# Mutations in a minibinder against a predicted Oscillospiraceae endonuclease

A tyrosine on a β-strand, offering both an aromatic face and a hydroxyl group, marks the site studied on the target, a predicted endonuclease from unclassified Oscillospiraceae. Around it lie nonpolar side chains, accessible backbone groups and several charged residues. Nothing was assayed: all structures and effects on binding were computed.

Target sequence: MTDKRRTGNIAEQAVVDAMTSKGFQLITRNYNVHNVGEIDIAMRKGDTVYIIEVKSRLSGNPYQSSCEAVLGSKRRKVINTTKYLLRHYGLEEYDVIFLAGCVTHNKSGLVQKIEIIPFE

Starting binder, 66 residues: PGRLHRILMELVRELYKELARTGSLEAVFAKARRMIAYRKDKLGELTESQAIRAFETIQLIFESQQ

Folding the sequences together gives this model.
Amino acid sequence: MTDKRRTGNIAEQAVVDAMTSKGFQLITRNYNVHNVGEIDIAMRKGDTVYIIEVKSRLSGNPYQSSCEAVLGSKRRKVINTTKYLLRHYGLEEYDVIFLAGCVTHNKSGLVQKIEIIPFE
Amino acid sequence: PGRLHRILMELVRELYKELARTGSLEAVFAKARRMIAYRKDKLGELTESQAIRAFETIQLIFESQQ
Repeated sequence: MTDKRRTGNIAEQAVVDAMTSKGFQLITRNYNVHNVGEIDIAMRKGDTVYIIEVKSRLSGNPYQSSCEAVLGSKRRKVINTTKYLLRHYGLEEYDVIFLAGCVTHNKSGLVQKIEIIPFE
Repeated sequence: PGRLHRILMELVRELYKELARTGSLEAVFAKARRMIAYRKDKLGELTESQAIRAFETIQLIFESQQ
């Protein structure tokens, strides 16, 4: 059973779909640089690149870390990997905004809520 | 990302705090305009385009929570 992988993929797609509906365009998903890090989602609108790290959470689980607390541990890797991404796509002159997509789902895997927040 | 990037993210974070406090996008935009017009110590190098991006980002955040 690959519930964790499926839940993660569903959560990322939910964030992409939500932002696409608001006029953002997808650059790439799961951008990986060996020995540097990974970017979950990169979107653009105008001359701005949005780097979004996704965390999914189960509704009503009191033992889960807060979305903000978990994301803070990845900051350096995300920033470093972003530099490679910008070079790869020729976007070095663009502004960059770092966000987190905090996705809450129920036990059946249905997305109940998406919260976009500034990435710490 | 350089110096202007960090200033832009600082503005976004401050506006997010205000949104969490007030729950009002109108109050957040009013604060943002005041911060840009009045306080130049951290925001004086932002372009109008970058300020607009901060406003768009806060609107995205607000709408995601509706």

The starting design met the target mainly through helices 1 and 3. On helix 1, H5, L8, M9, V12 and Y16 lay along target V96, I97, F98, I117 and P118. Helix 3 ran from Q50, beside target D95, past target Y50 to S64, beside target I116. Each step mutated the current lead, initially this design, and was compared with it.

## 1. R13F

R13F, in helix 1, was predicted to be an affinity-neutral mutation. The arginine had only grazed target P118 and E120, whereas the phenylalanine rested against both and against F119. Elsewhere, binder R53 lost its hydrogen bond to target T48. The added packing brought no net benefit, and the mutation was not kept.

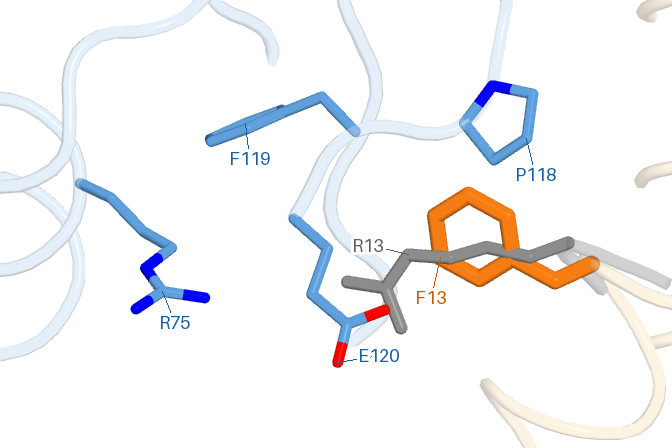
R13F near target R75, P118, F119 and E120, with the old side chain in gray, the new one in orange and target residues in blue. Here and below, any dashes link polar atoms that lie close in one sampled model; the description keeps to bonds found in a majority of the models.

## 2. R34E

The predicted verdict on R34E, in helix 2, was an equivalent binder. Neither residue made lasting contact with the target, which probably explains why a charge reversal was tolerated. Binder R53 again lost its bond to target T48, and the current lead stayed.

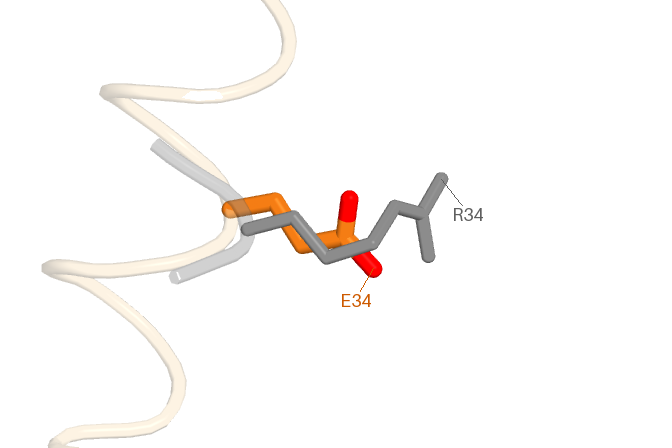
R34E, with no target residue near enough to be drawn.

## 3. A27P

Modelled binding after A27P was on par with that of the current lead. Proline can disrupt a helix, but neither residue at this helix 2 position engaged the target. The bond from binder R53 to target T48 lapsed here too, without evident cost. A27 was retained.

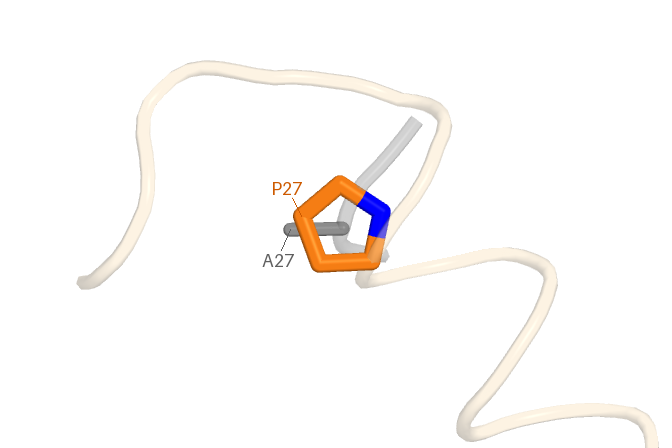
A27P, with no target residue within drawing range.

## 4. T57I

T57I, in helix 3, was predicted to reduce affinity greatly. The threonine had hydrogen-bonded to target Y50 while lying against I97. Isoleucine touched both but had no hydroxyl to offer, and probably left the tyrosine's polar group covered and unpaired. The mutation was discarded.

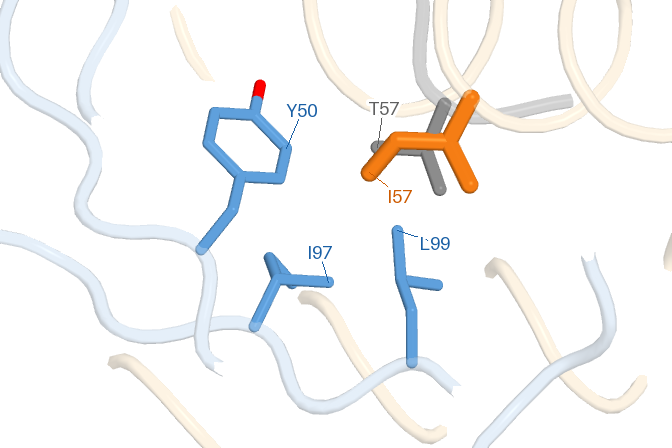
T57I beside target Y50, I97 and L99.

## 5. P1A

P1A, at the N-terminus, gave an equivalent binder in the prediction. The proline had leaned on target K83, while alanine only brushed L86 and V96, and binder R53 lost its bond to target T48. The terminal contact appeared dispensable, though P1 stayed.

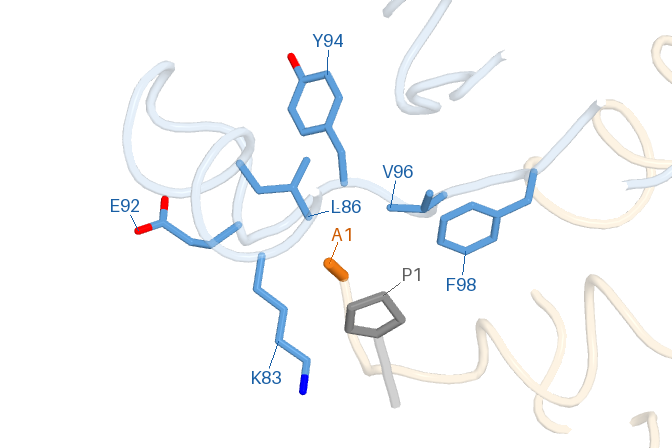
P1A with nearby target residues, including K83, L86 and V96.

## 6. L60Y

Predicted binding after L60Y, in helix 3, was worse than that of the current lead. The leucine had nestled among target M19, K22, F24 and I116. Tyrosine kept only K22 and F24, and binder T57 lost its hydrogen bond to target Y50. The larger, polar-tipped ring probably fitted this mostly nonpolar patch poorly, and L60 was kept.

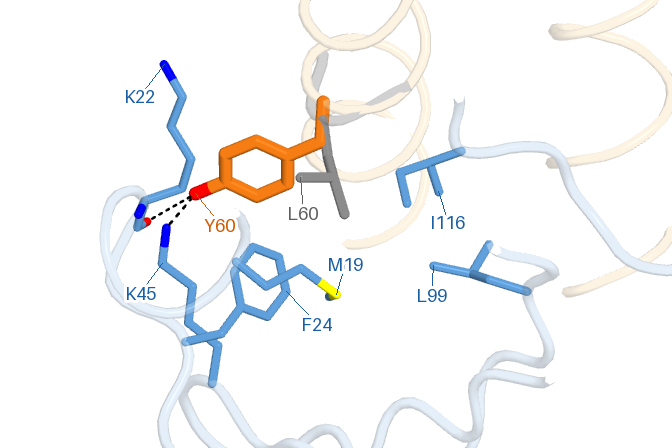
L60Y among target M19, K22, F24, K45, L99 and I116.

## 7. I61L

I61L, in helix 3, was computed to be an affinity-reducing mutation. Leucine preserved the contacts with target I116, I117 and P118 and added L99, but the bond from binder T57 to target Y50 disappeared. Moving the side-chain branch may have shifted how the helix sat. The mutation was dropped.

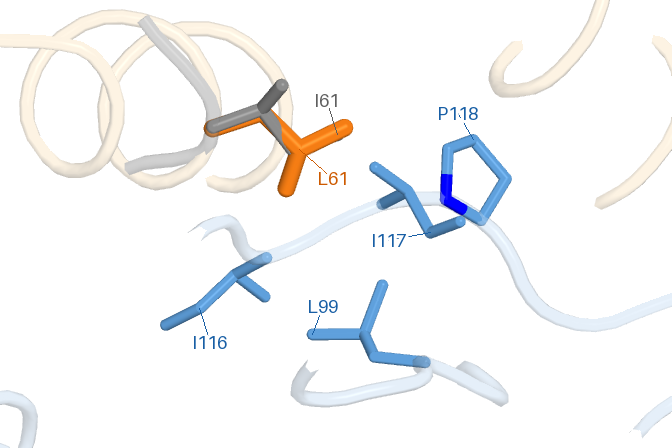
I61L against target L99, I116, I117 and P118.

## 8. H5S

For H5S, in helix 1, the predicted verdict was an improved binder. The histidine had hydrogen-bonded to the backbone of target V96 and lain against V96 and F98. Serine kept that bond and touched target D95 instead. New packing also appeared between binder P1 and target V96, binder M9 and target P118, and binder R53 and target Y50. A smaller polar residue may have let the binder settle more snugly along the strand. This variant became the current lead.

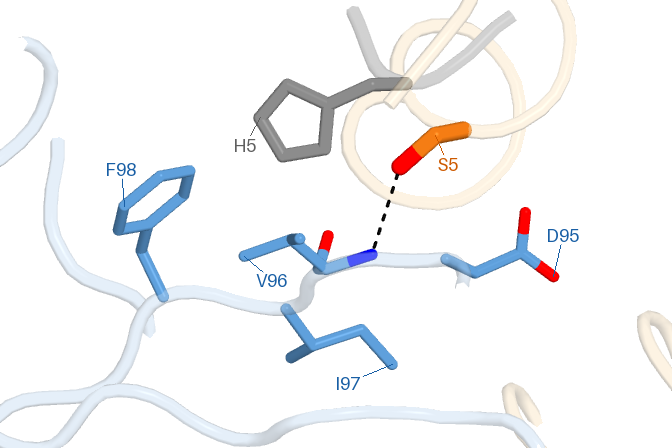
H5S alongside target D95, V96, I97 and F98.

## 9. A27P

With A27P added to the H5S design, predicted binding matched that of the current lead. As before, neither alanine nor proline had a persistent target partner, and the mutation was not carried forward.

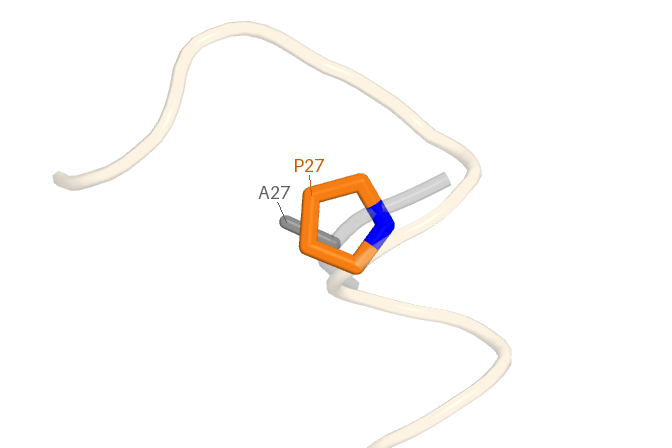
A27P, with no target residue close enough to show.

## 10. E63Q

E63Q, in helix 3, was modelled as affinity-neutral. The salt bridge to target K22 gave way to a hydrogen bond and packing with the same lysine. A neutral acceptor thus seemed an adequate substitute for the negative charge. E63 remained.

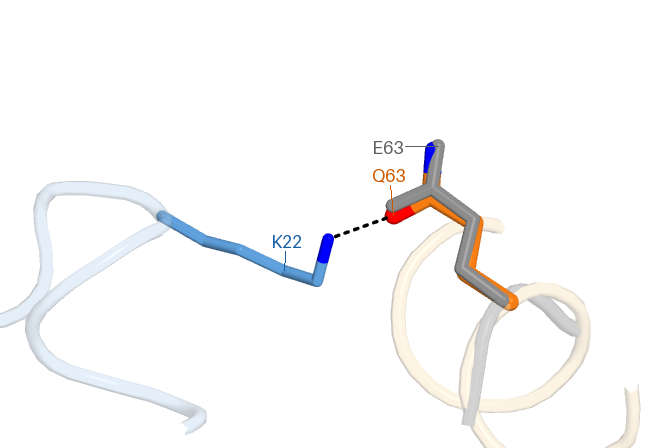
E63Q next to target K22.

## 11. R13F

R13F on the H5S design was predicted to give an equivalent binder. Here the arginine had touched target E120 but also sat near the positive charge of target R75. Phenylalanine removed that possible repulsion and lay against target P118, F119 and E120. Neither change translated into a net gain, so R13 stayed.

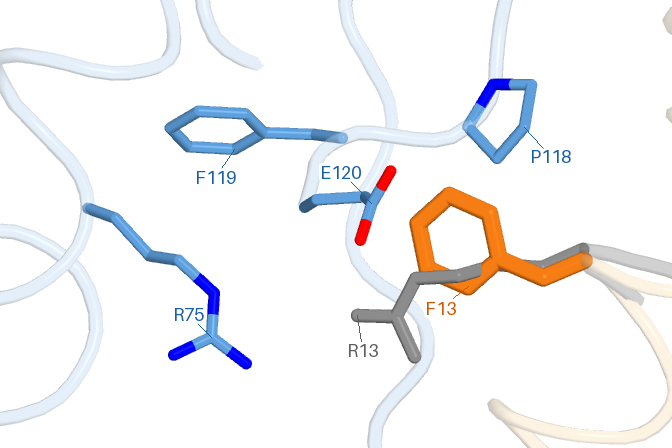
R13F with target R75, P118, F119 and E120.

## 12. L60Q

Computed binding after L60Q was far worse than that of the current lead. Like tyrosine, glutamine held target K22 and F24 but lost M19 and I116. Binder S5 also stopped packing against target D95, as did binder R53 and T57 against target Y50. Together, the two replacements suggested that this patch favored a compact, nonpolar side chain. Leucine was retained.

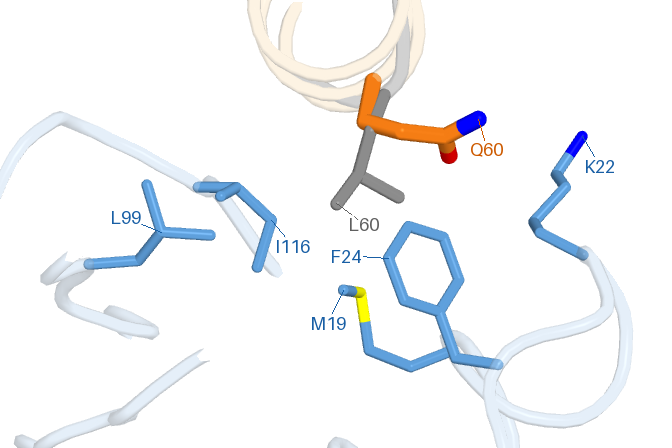
L60Q among target M19, K22, F24, L99 and I116.

## 13. T57L

T57L was predicted to be a strongly affinity-reducing mutation. Leucine kept the packing with target Y50 and I97 and reached L99, but could not hydrogen-bond to the tyrosine. Binder S5, M9 and R53 lost contact with target D95, F98 and Y50, respectively. As with isoleucine, the missing hydroxyl was a likely cause, although added bulk could also have contributed. T57 was kept.

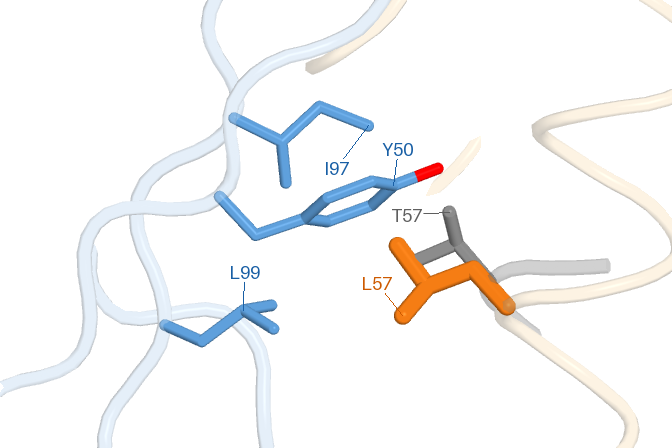
T57L facing target Y50, I97 and L99.

## 14. E56D

The modelled verdict on E56D, in helix 3, was an equivalent binder. The shorter aspartate kept the salt bridge to target K45 but no longer packed against it, and binder R53 parted from target Y50. Either acid apparently sufficed to pair with the lysine. The current lead was unchanged.

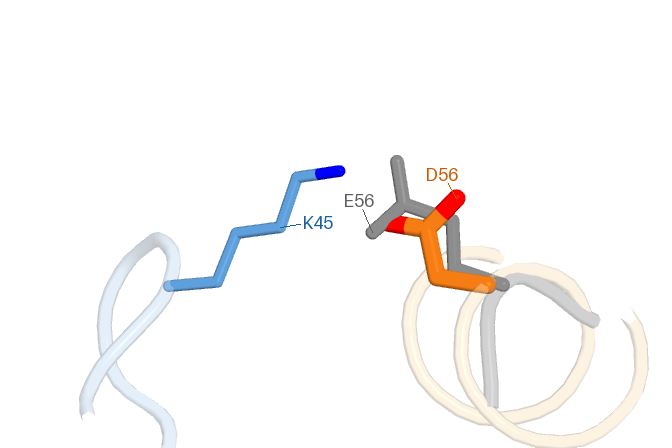
E56D next to target K45.

## 15. E63R

Predicted binding after E63R fell below that of the current lead. The salt bridge to target K22 was replaced by a glancing contact, and binder R53 lost its packing with target Y50. Because neutral glutamine had been tolerated, placing a positive charge beside the lysine was a likelier cause than losing the bridge. The mutation was rejected.

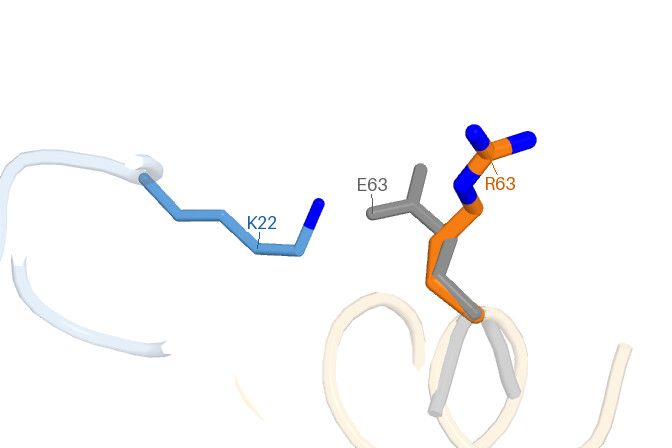
E63R beside target K22.

## 16. S64Y

S64Y, near the end of helix 3, was computed to reduce affinity. The serine had touched target E115 and I116 and hydrogen-bonded to the I116 backbone. Tyrosine lay against target A18, I114 and I116 without that bond. Helix 1 contacts changed too: binder L4 and M9 gained target I97 and F119, respectively, while binder P1 lost target V96 and binder S5 lost target D95 and V96. The ring probably carried its hydroxyl too far out to meet the backbone, and S64 stayed.

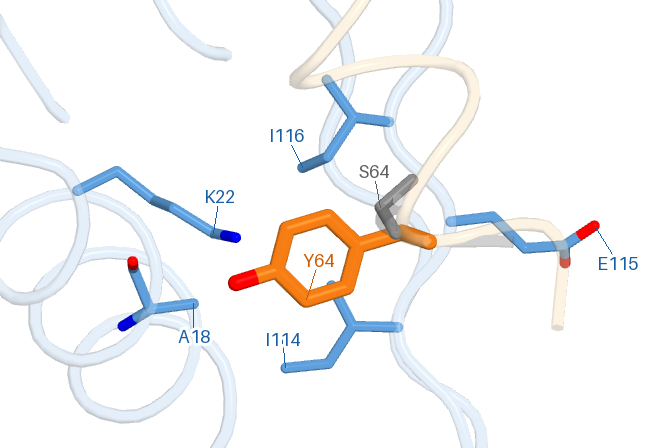
S64Y near target A18, K22, I114, E115 and I116.

## 17. R53S

R53S, in helix 3, yielded a binder predicted to be equivalent. The arginine had rested on target T48 and Y50, whereas serine touched T48 and hydrogen-bonded to it. Binder S5 lost its links to target D95 and V96, and binder M9 left target P118. A long, positive side chain seemed unnecessary here, but the mutation was not adopted.

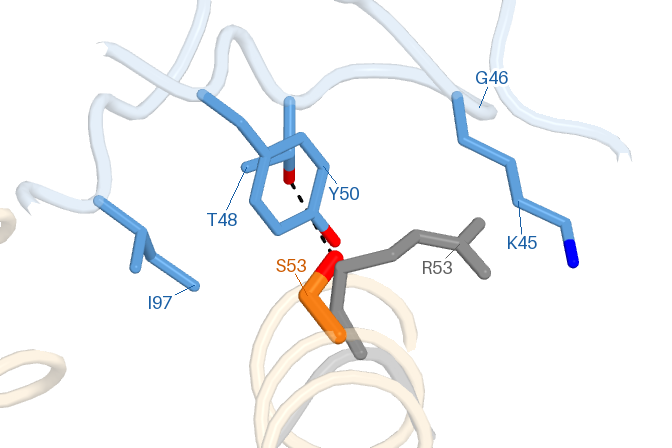
R53S near target K45, G46, T48, Y50 and I97.

## 18. R53F

Modelled binding after R53F was weaker than that of the current lead. Phenylalanine lay against target K45, G46 and T48 and no longer reached Y50. Binder S5 switched its backbone bond from target V96 to F98, binder L4 gained target D95 and I97, and binder S5 and L8 lost target D95. Since arginine and serine had both served, a rigid nonpolar ring may have been ill suited to these polar surroundings. R53 was retained.

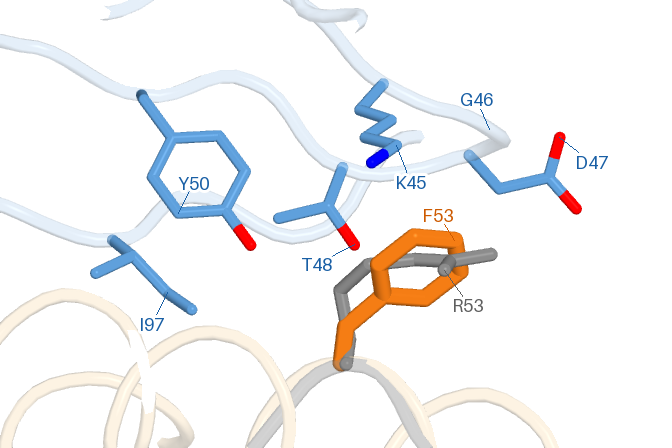
R53F near target K45, G46, D47, T48, Y50 and I97.

## 19. Y16E

Y16E, in helix 1, was predicted to be an affinity-enhancing mutation. The tyrosine had lain against target I117 and P118, but the glutamate had no stable target partner. Further along the helix, binder L4 gained target D95 and I97, binder S5 exchanged target D95 and its V96 bond for packing with I97, and binder P1 left target V96. Removing the ring may have let the helix reseat, although the contacts did not clearly explain the gain. This variant became the current lead.

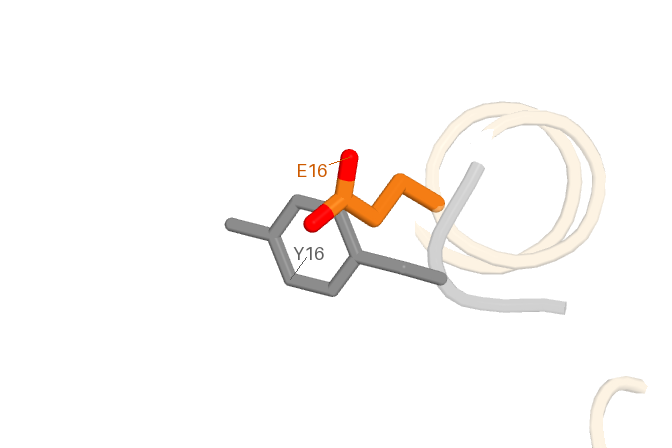
Y16E, with the old binder superimposed on the new pose and no target residue near enough to draw.

## The final design

The best design was H5S+Y16E. It was predicted to bind far better than the starting design, and its interface was modelled with confidence.

Final binder: PGRLSRILMELVRELEKELARTGSLEAVFAKARRMIAYRKDKLGELTESQAIRAFETIQLIFESQQ

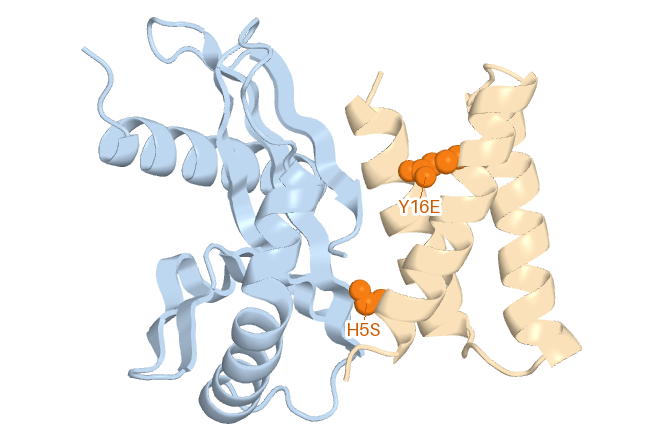
The whole final complex, with the target in pale blue, the binder in pale orange and the side chains changed by H5S+Y16E as orange spheres.

## What the predictions favor at this site

Helix 3 held the most sensitive positions. The predictions favored threonine at binder position 57, small and able to hydrogen-bond to target Y50, and leucine at 60, against target K22 and I116. They also preferred isoleucine at 61, on target I116 and P118, and serine at 64, bonded to the target I116 backbone. Around these, binder Q65 bonded to the same backbone, binder Q50 to target D95, and either acid at binder position 56 paired with target K45.

On helix 1, the predictions favored a small polar residue at position 5, where serine finally bonded to the backbone of target F98, and glutamate over tyrosine at 16. Binder L4 and L8 supplied nonpolar packing against target I97, as did binder M9 and V12 against target P118, though none of these was mutated. Binder R13 ended in a salt bridge with target E120.

The changes to avoid in the binder, by these predictions, were larger aliphatic residues at 57, tyrosine or glutamine at 60, leucine at 61, aromatic rings at 53 or 64, and a positive charge at 63. Overall, the modelled site favored closely fitting nonpolar side chains that left the hydrogen bonds to target Y50 and the I116 backbone intact.